Interviewer: An aspartate on the target, a DUF4351 domain-containing protein from Clostridium, sits between arginines from both chains of an antibody Fv.

The target sequence is MFIRPRYKREGNKEGKSELLITQLIKRFNGLSDYYIENIENLPEESIDLIVTNIFDLEKIEDIKKYL

The starting antibody is VH: EVQLQESGPGLVKPGGSLSLSCAASGFTVSRAYMSWVRQTPERGLEWVAYILGSGLTFYAPSTVKGRFTVSRDNAKNTLYLQMNSLTSEDTAVYYCAARRFRSRSRLDYWGQGTLVTVSS VL: DIQMTQSPASLSASVGDRVTITCRASENIDKGLAWYQQKPGKSPKLLVYNANKLAEGVPSRFSGSGSGTDFSLTISSLQPEDFATYYCQHRDVGNSTFGSGTKLEIK

Modelled complex:
Amino acid sequence: MFIRPRYKREGNKEGKSELLITQLIKRFNGLSDYYIENIENLPEESIDLIVTNIFDLEKIEDIKKYL
Amino acid sequence: EVQLQESGPGLVKPGGSLSLSCAASGFTVSRAYMSWVRQTPERGLEWVAYILGSGLTFYAPSTVKGRFTVSRDNAKNTLYLQMNSLTSEDTAVYYCAARRFRSRSRLDYWGQGTLVTVSS
Amino acid sequence: DIQMTQSPASLSASVGDRVTITCRASENIDKGLAWYQQKPGKSPKLLVYNANKLAEGVPSRFSGSGSGTDFSLTISSLQPEDFATYYCQHRDVGNSTFGSGTKLEIK
Repeated sequence: MFIRPRYKREGNKEGKSELLITQLIKRFNGLSDYYIENIENLPEESIDLIVTNIFDLEKIEDIKKYL
Repeated sequence: EVQLQESGPGLVKPGGSLSLSCAASGFTVSRAYMSWVRQTPERGLEWVAYILGSGLTFYAPSTVKGRFTVSRDNAKNTLYLQMNSLTSEDTAVYYCAARRFRSRSRLDYWGQGTLVTVSS
Repeated sequence: DIQMTQSPASLSASVGDRVTITCRASENIDKGLAWYQQKPGKSPKLLVYNANKLAEGVPSRFSGSGSGTDFSLTISSLQPEDFATYYCQHRDVGNSTFGSGTKLEIK
């Protein structure tokens, strides 16, 4: 049931990006594949920065400064 | 090798219900963005529904009007579309599709489609 | 919501020709546009994603360009197997819209 060795390192970043993408989709009622692909390919530090500032985003385009 | 195979051959009377399935192999459905898209000659391609890896779902409200439910069974690696209160306007070829955006394991694949006919 | 206006609706061209198909979004979609090829009886096949990125296995004669609202697909030297219908799509998880298609006929 619980997958550990392979998932541990990539899965931490993967889990963060999936959560961020899900929150952006819910907040902005959609998210283009352009943003999804860019976010999924960001380093973990950049994902953390977006998450930290998520409530300062007024529109989806505001995320571009983190990409 | 990635494969998506739709099933649920489809002749149903107006007002009826039908469940479509889409069996996936070569990837895990819960780690992809799975969707249903339909096609008719007069309306072209129309998206129907998405289900995310998290299980969150989205529907085309003007197209389905609460009559359709997308779901998946992770143990069977299979995507489903439950369609209720069908009308002749739901006659279409239905495709399942899978997308994943990670650069090392990118996925963008469509099944071959299954014809659903709503007719008396 | 977002409408995708695709032109031309149909096009005839000769083998070797350079062909360009256009797609216009009713509002800014950044680079969130894909191009598909569909042959009769087959499912759509992705050619281009994120406006200008070529999908795996697609011949290099295909290219996409554009950002914002105006997009194009170019085939630099048309081949007989390129007979098909081409669709653009605003690719969005919560809201996705396809163009009406361009039927490309050879000769």

How should I read your answers?

Designer: Every structure and binding outcome here is computed, not measured. Antibody residues carry VH or VL and are numbered sequentially along each chain. Unprefixed residues, like that aspartate, D33, are the target's.

Interviewer: The first step is VH R31I/S103N. The arginine forms a salt bridge with E14, and the serine hydrogen-bonds to N41. Does this compromise recognition?

Designer: No, predicted recognition improves, making this the incumbent, the design to beat. The pose shifts: VH I31 meets I3, VH N103 meets E40, and VH R100 gains a salt bridge to E40. Neither change can take the credit alone.

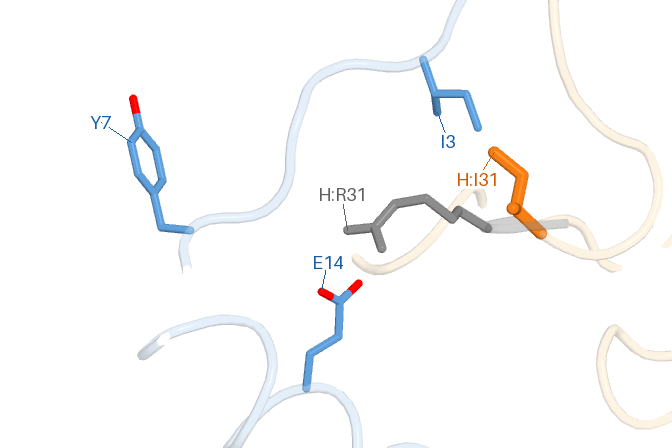
VH R31I near I3, Y7 and E14, with the old side chain gray, the new one orange and target residues blue. These views use one predicted model apiece and draw its polar contacts as dashes; the description keeps to bonds found in a majority of the models.

Interviewer: VH S105 grazes E40, while VL R91 holds D33 by a backbone hydrogen bond and a salt bridge. If the incumbent acquires VH S105P/VL R91K, which way does binding move?

Designer: Downward, the prediction says. Lysine keeps the backbone bond but loses the salt bridge, and proline makes no lasting contact. Arginine's forked tip may suit D33 better, though proline could also distort its loop.

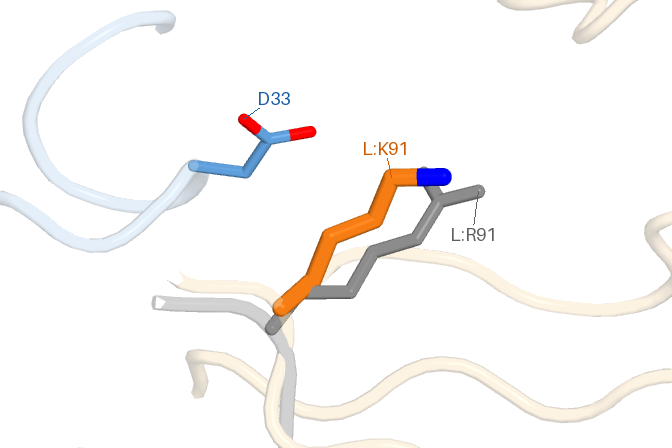
VL R91K beside D33.

Interviewer: VH R102 only brushes R6 and E14. Is binding stronger or weaker with VH R102G?

Designer: Weaker, as modelled. Glycine's backbone bonds to E40, but VH R100 and VH N103 lose that glutamate, and the I3 contact goes. Glycine may leave the loop too flexible.

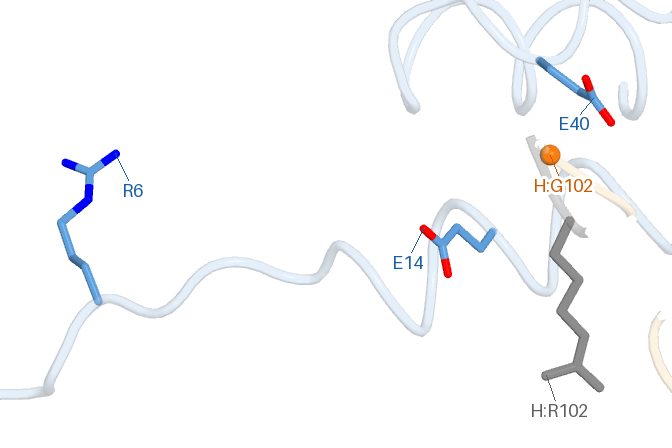
VH R102G with R6, E14 and E40.

Interviewer: Briefly, what is the expected effect of VH R102Q, at that same lightly engaged arginine?

Designer: Essentially none is expected, so the incumbent stays. Glutamine finds no steady partner, and the I3 contact again disappears, suggesting that neither that contact nor this charge is essential.

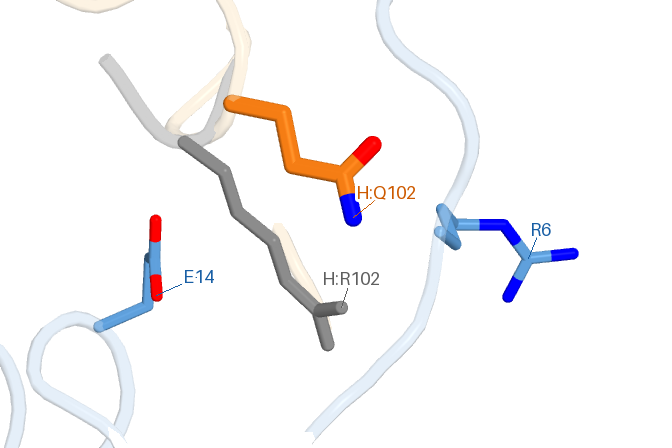
VH R102Q with R6 and E14.

Interviewer: VH I31 touches I3, and VL D92 hydrogen-bonds to the backbone of L31 and S32. Would VH I31R/VL D92F make the binder worse or better?

Designer: Better, by prediction, and both are carried forward. In a shifted pose, the restored arginine pairs with E18, while phenylalanine lies across G30, L31 and S32. A flat ring plausibly suits this loop, but its contribution isn't isolated.

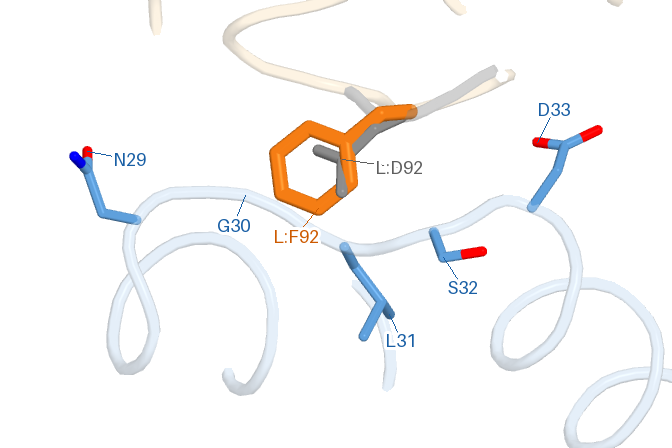
VL D92F beside the stretch from N29 to D33.

Interviewer: VL N50 hydrogen-bonds to E37, and VL F92 covers that loop. Does VL N50Y/F92T compromise recognition?

Designer: Yes, predicted recognition suffers. Tyrosine keeps a bond to E37 and adds contact with D33 and Y34, but threonine doesn't reach G30. Losing the ring may outweigh those gains.

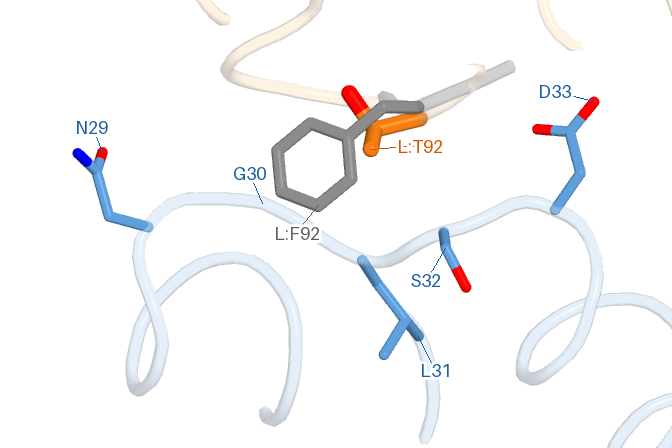
VL F92T beside N29 through D33.

Interviewer: VL G32 skims S32 and Y34. Suppose the incumbent takes VL G32F: where does binding go?

Designer: Sharply downward, as computed. The ring contacts S32, Y34 and Y35, yet VH F58 loses N29 and VH F101 loses E18. I infer that bulk here disturbs how the whole antibody sits.

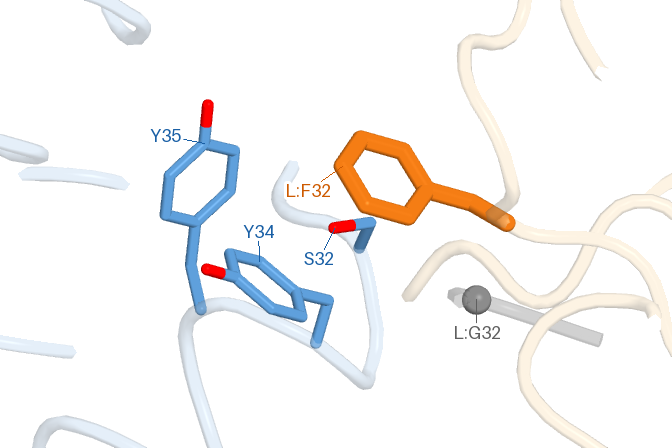
VL G32F with S32, Y34 and Y35.

Interviewer: VL K31 rests against Y34. Pick the word for binding with VL K31M: stronger or weaker?

Designer: Neither; it is predicted about equal, and lysine stays. Methionine rests on Y34 too, so the contact probably depends on the side chain's nonpolar stretch rather than its charge.

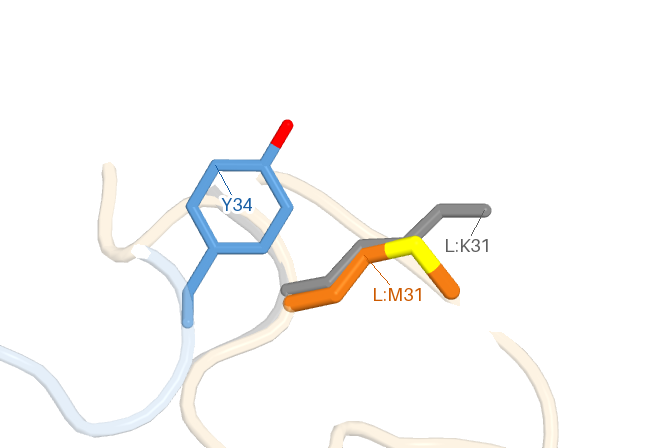
VL K31M beside Y34.

Interviewer: VH L56 leans on K26, and VL R91 still holds D33. What is the short answer on VH L56T/VL R91L?

Designer: It is expected to diminish binding. Threonine still touches K26, and leucine keeps the backbone bond to D33 but cannot pair with its charge. As with lysine here, VH R106 picks up D33 without rescuing the design. That points to VL R91, although neither replacement comes alone.

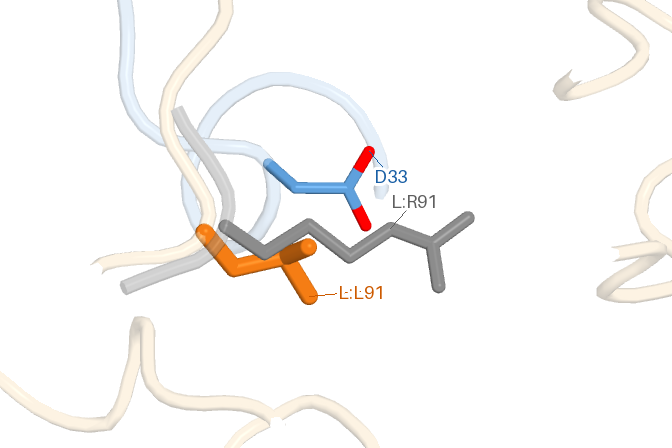
VL R91L beside D33.

Interviewer: VH R99 also forms a salt bridge with D33, and framework residue VL Y49 just reaches E37. Would VH R99K/VL Y49W bind worse or better?

Designer: Neither, in the prediction, so neither is kept. Lysine preserves the bridge, and tryptophan settles against E37. A flexible positive side chain seems sufficient on this side of D33.

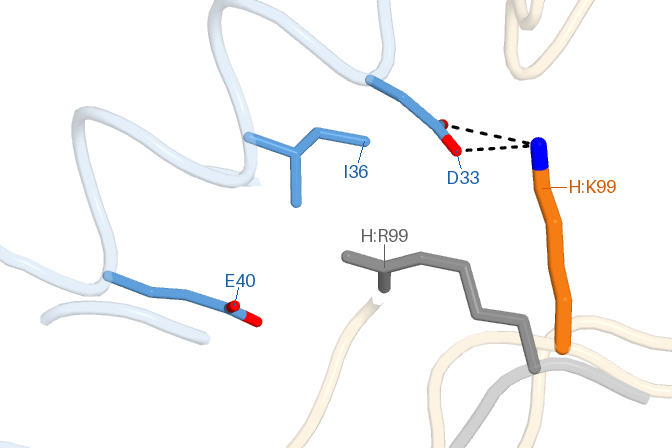
VH R99K with D33, I36 and E40.

Interviewer: VL K31 lies against Y34, and VL G94 scarcely meets G30. Is recognition compromised by VL K31M/G94V?

Designer: Yes, as modelled. Methionine keeps Y34 and valine presses on N29 and G30, while VH F58 loses N29 and VH L52 loses I25. Since VL K31M alone is neutral, crowding by valine is the likely cause.

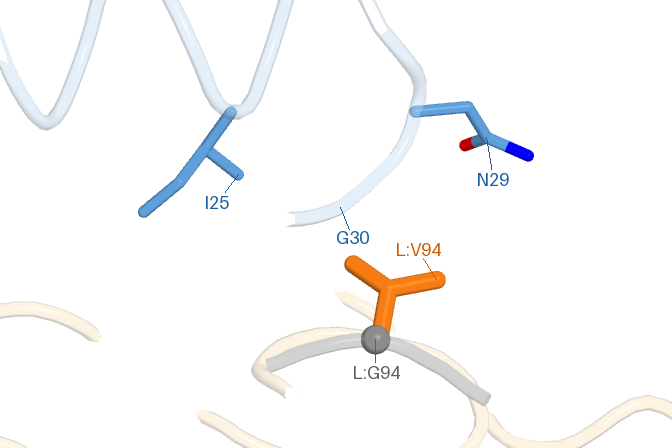
VL G94V with I25, N29 and G30.

Interviewer: If VH L56M replaces the leucine against K26, which direction does binding take?

Designer: Probably none; the prediction stays flat, and leucine remains. Methionine makes the same contact, so either side chain apparently suits the lysine's hydrocarbon stem.

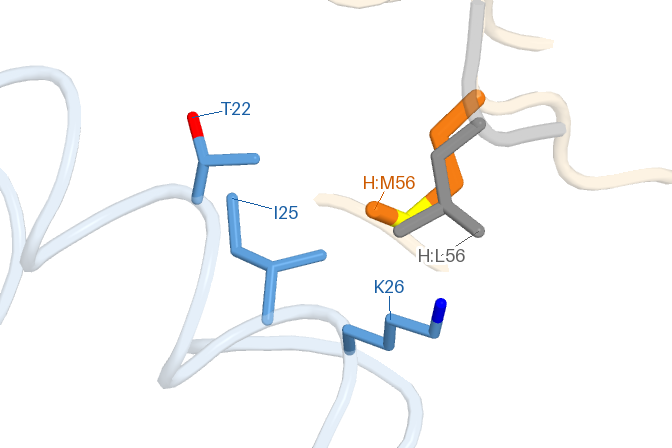
VH L56M with T22, I25 and K26.

Interviewer: VH Y33 sits at the fringe of I21, I25, I36 and E40. Is VH Y33W stronger or weaker?

Designer: Stronger, by prediction, and it becomes the incumbent. Tryptophan nestles against I21, I25 and I36, and VH R104 gains a salt bridge with E18. The larger ring probably covers a hydrophobic patch that tyrosine hardly reaches.

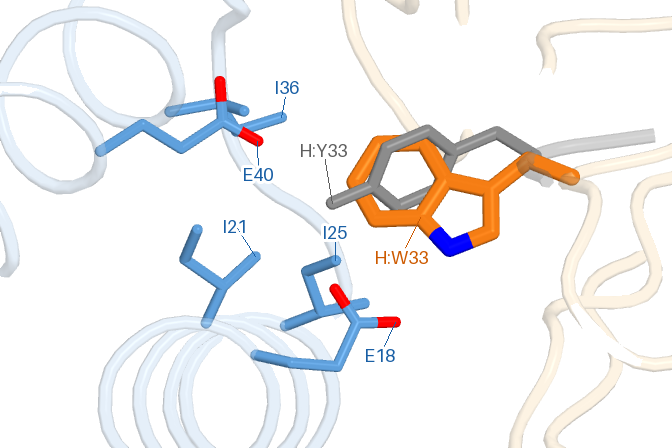
VH Y33W with E18, I21, I25, I36 and E40.

Interviewer: VH R99 pairs with D33, and VL K31 now only grazes Y34. What effect should I expect from VH R99H/VL K31M?

Designer: Binding is expected to fall greatly. Methionine lies against Y34, but histidine has no stable target contact. Being shorter and mostly uncharged, it gives up the D33 bridge, the likeliest cause given that VL K31M is neutral on an earlier incumbent.

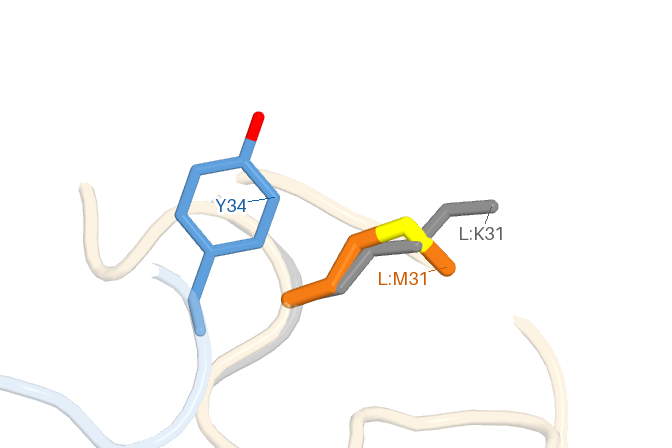
VL K31M next to Y34.

Interviewer: VH S54 brushes T22, and VL F92 spans G30, L31 and S32. Would VH S54I/VL F92L make binding worse or better?

Designer: Far worse, as computed. Isoleucine meets T22 and leucine touches the same loop residues, while VH F58 loses N29 and VL K53 no longer rests against E37. These contacts don't explain so large a drop, or say which change causes it.

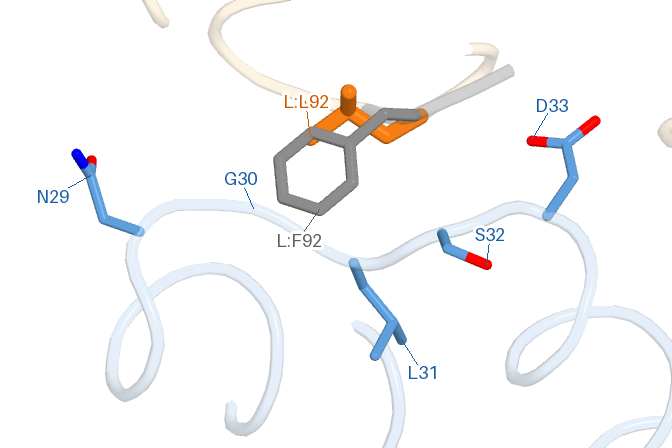
VL F92L beside N29 through D33.

Interviewer: Which design is best overall?

Designer: The one carrying VH Y33W/S103N and VL D92F, with VH R31 back as it starts. It is predicted to bind far better than the starting antibody, with a confidently modelled interface.

Its sequence is VH: EVQLQESGPGLVKPGGSLSLSCAASGFTVSRAWMSWVRQTPERGLEWVAYILGSGLTFYAPSTVKGRFTVSRDNAKNTLYLQMNSLTSEDTAVYYCAARRFRNRSRLDYWGQGTLVTVSS VL: DIQMTQSPASLSASVGDRVTITCRASENIDKGLAWYQQKPGKSPKLLVYNANKLAEGVPSRFSGSGSGTDFSLTISSLQPEDFATYYCQHRFVGNSTFGSGTKLEIK

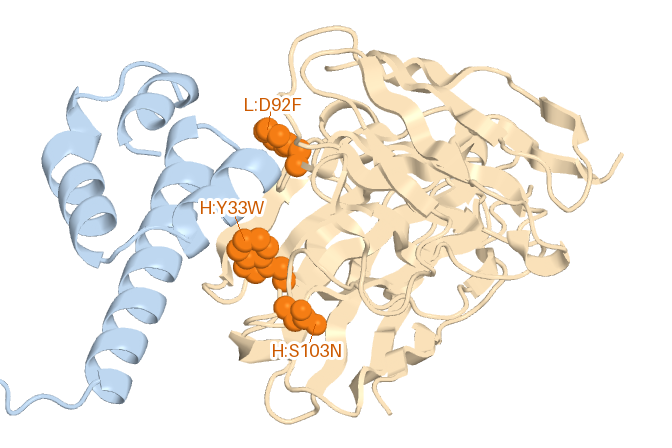
The final complex, with the target pale blue, the binder pale orange and side chains that differ from the start as orange spheres.

Interviewer: What does this target want from a binder?

Designer: The predictions favor aromatic cover of its isoleucine patch and positive charge at its acidic residues. The clearest case is VH W33 against I21, I25 and I36. At D33, they favor arginine or lysine at VH 99 and, less certainly, arginine specifically at VL 91. Phenylalanine at VL 92 appears to suit the loop from G30 to S32, though that evidence comes from paired changes. VL 31 and VH 56 tolerate methionine, and VH 102 tolerates glutamine.

They disfavor losing a salt bridge to D33, glycine at VH 102, and bulk in place of VL G32 or, probably, VL G94. A larger side chain can add contacts of its own and still lower predicted binding.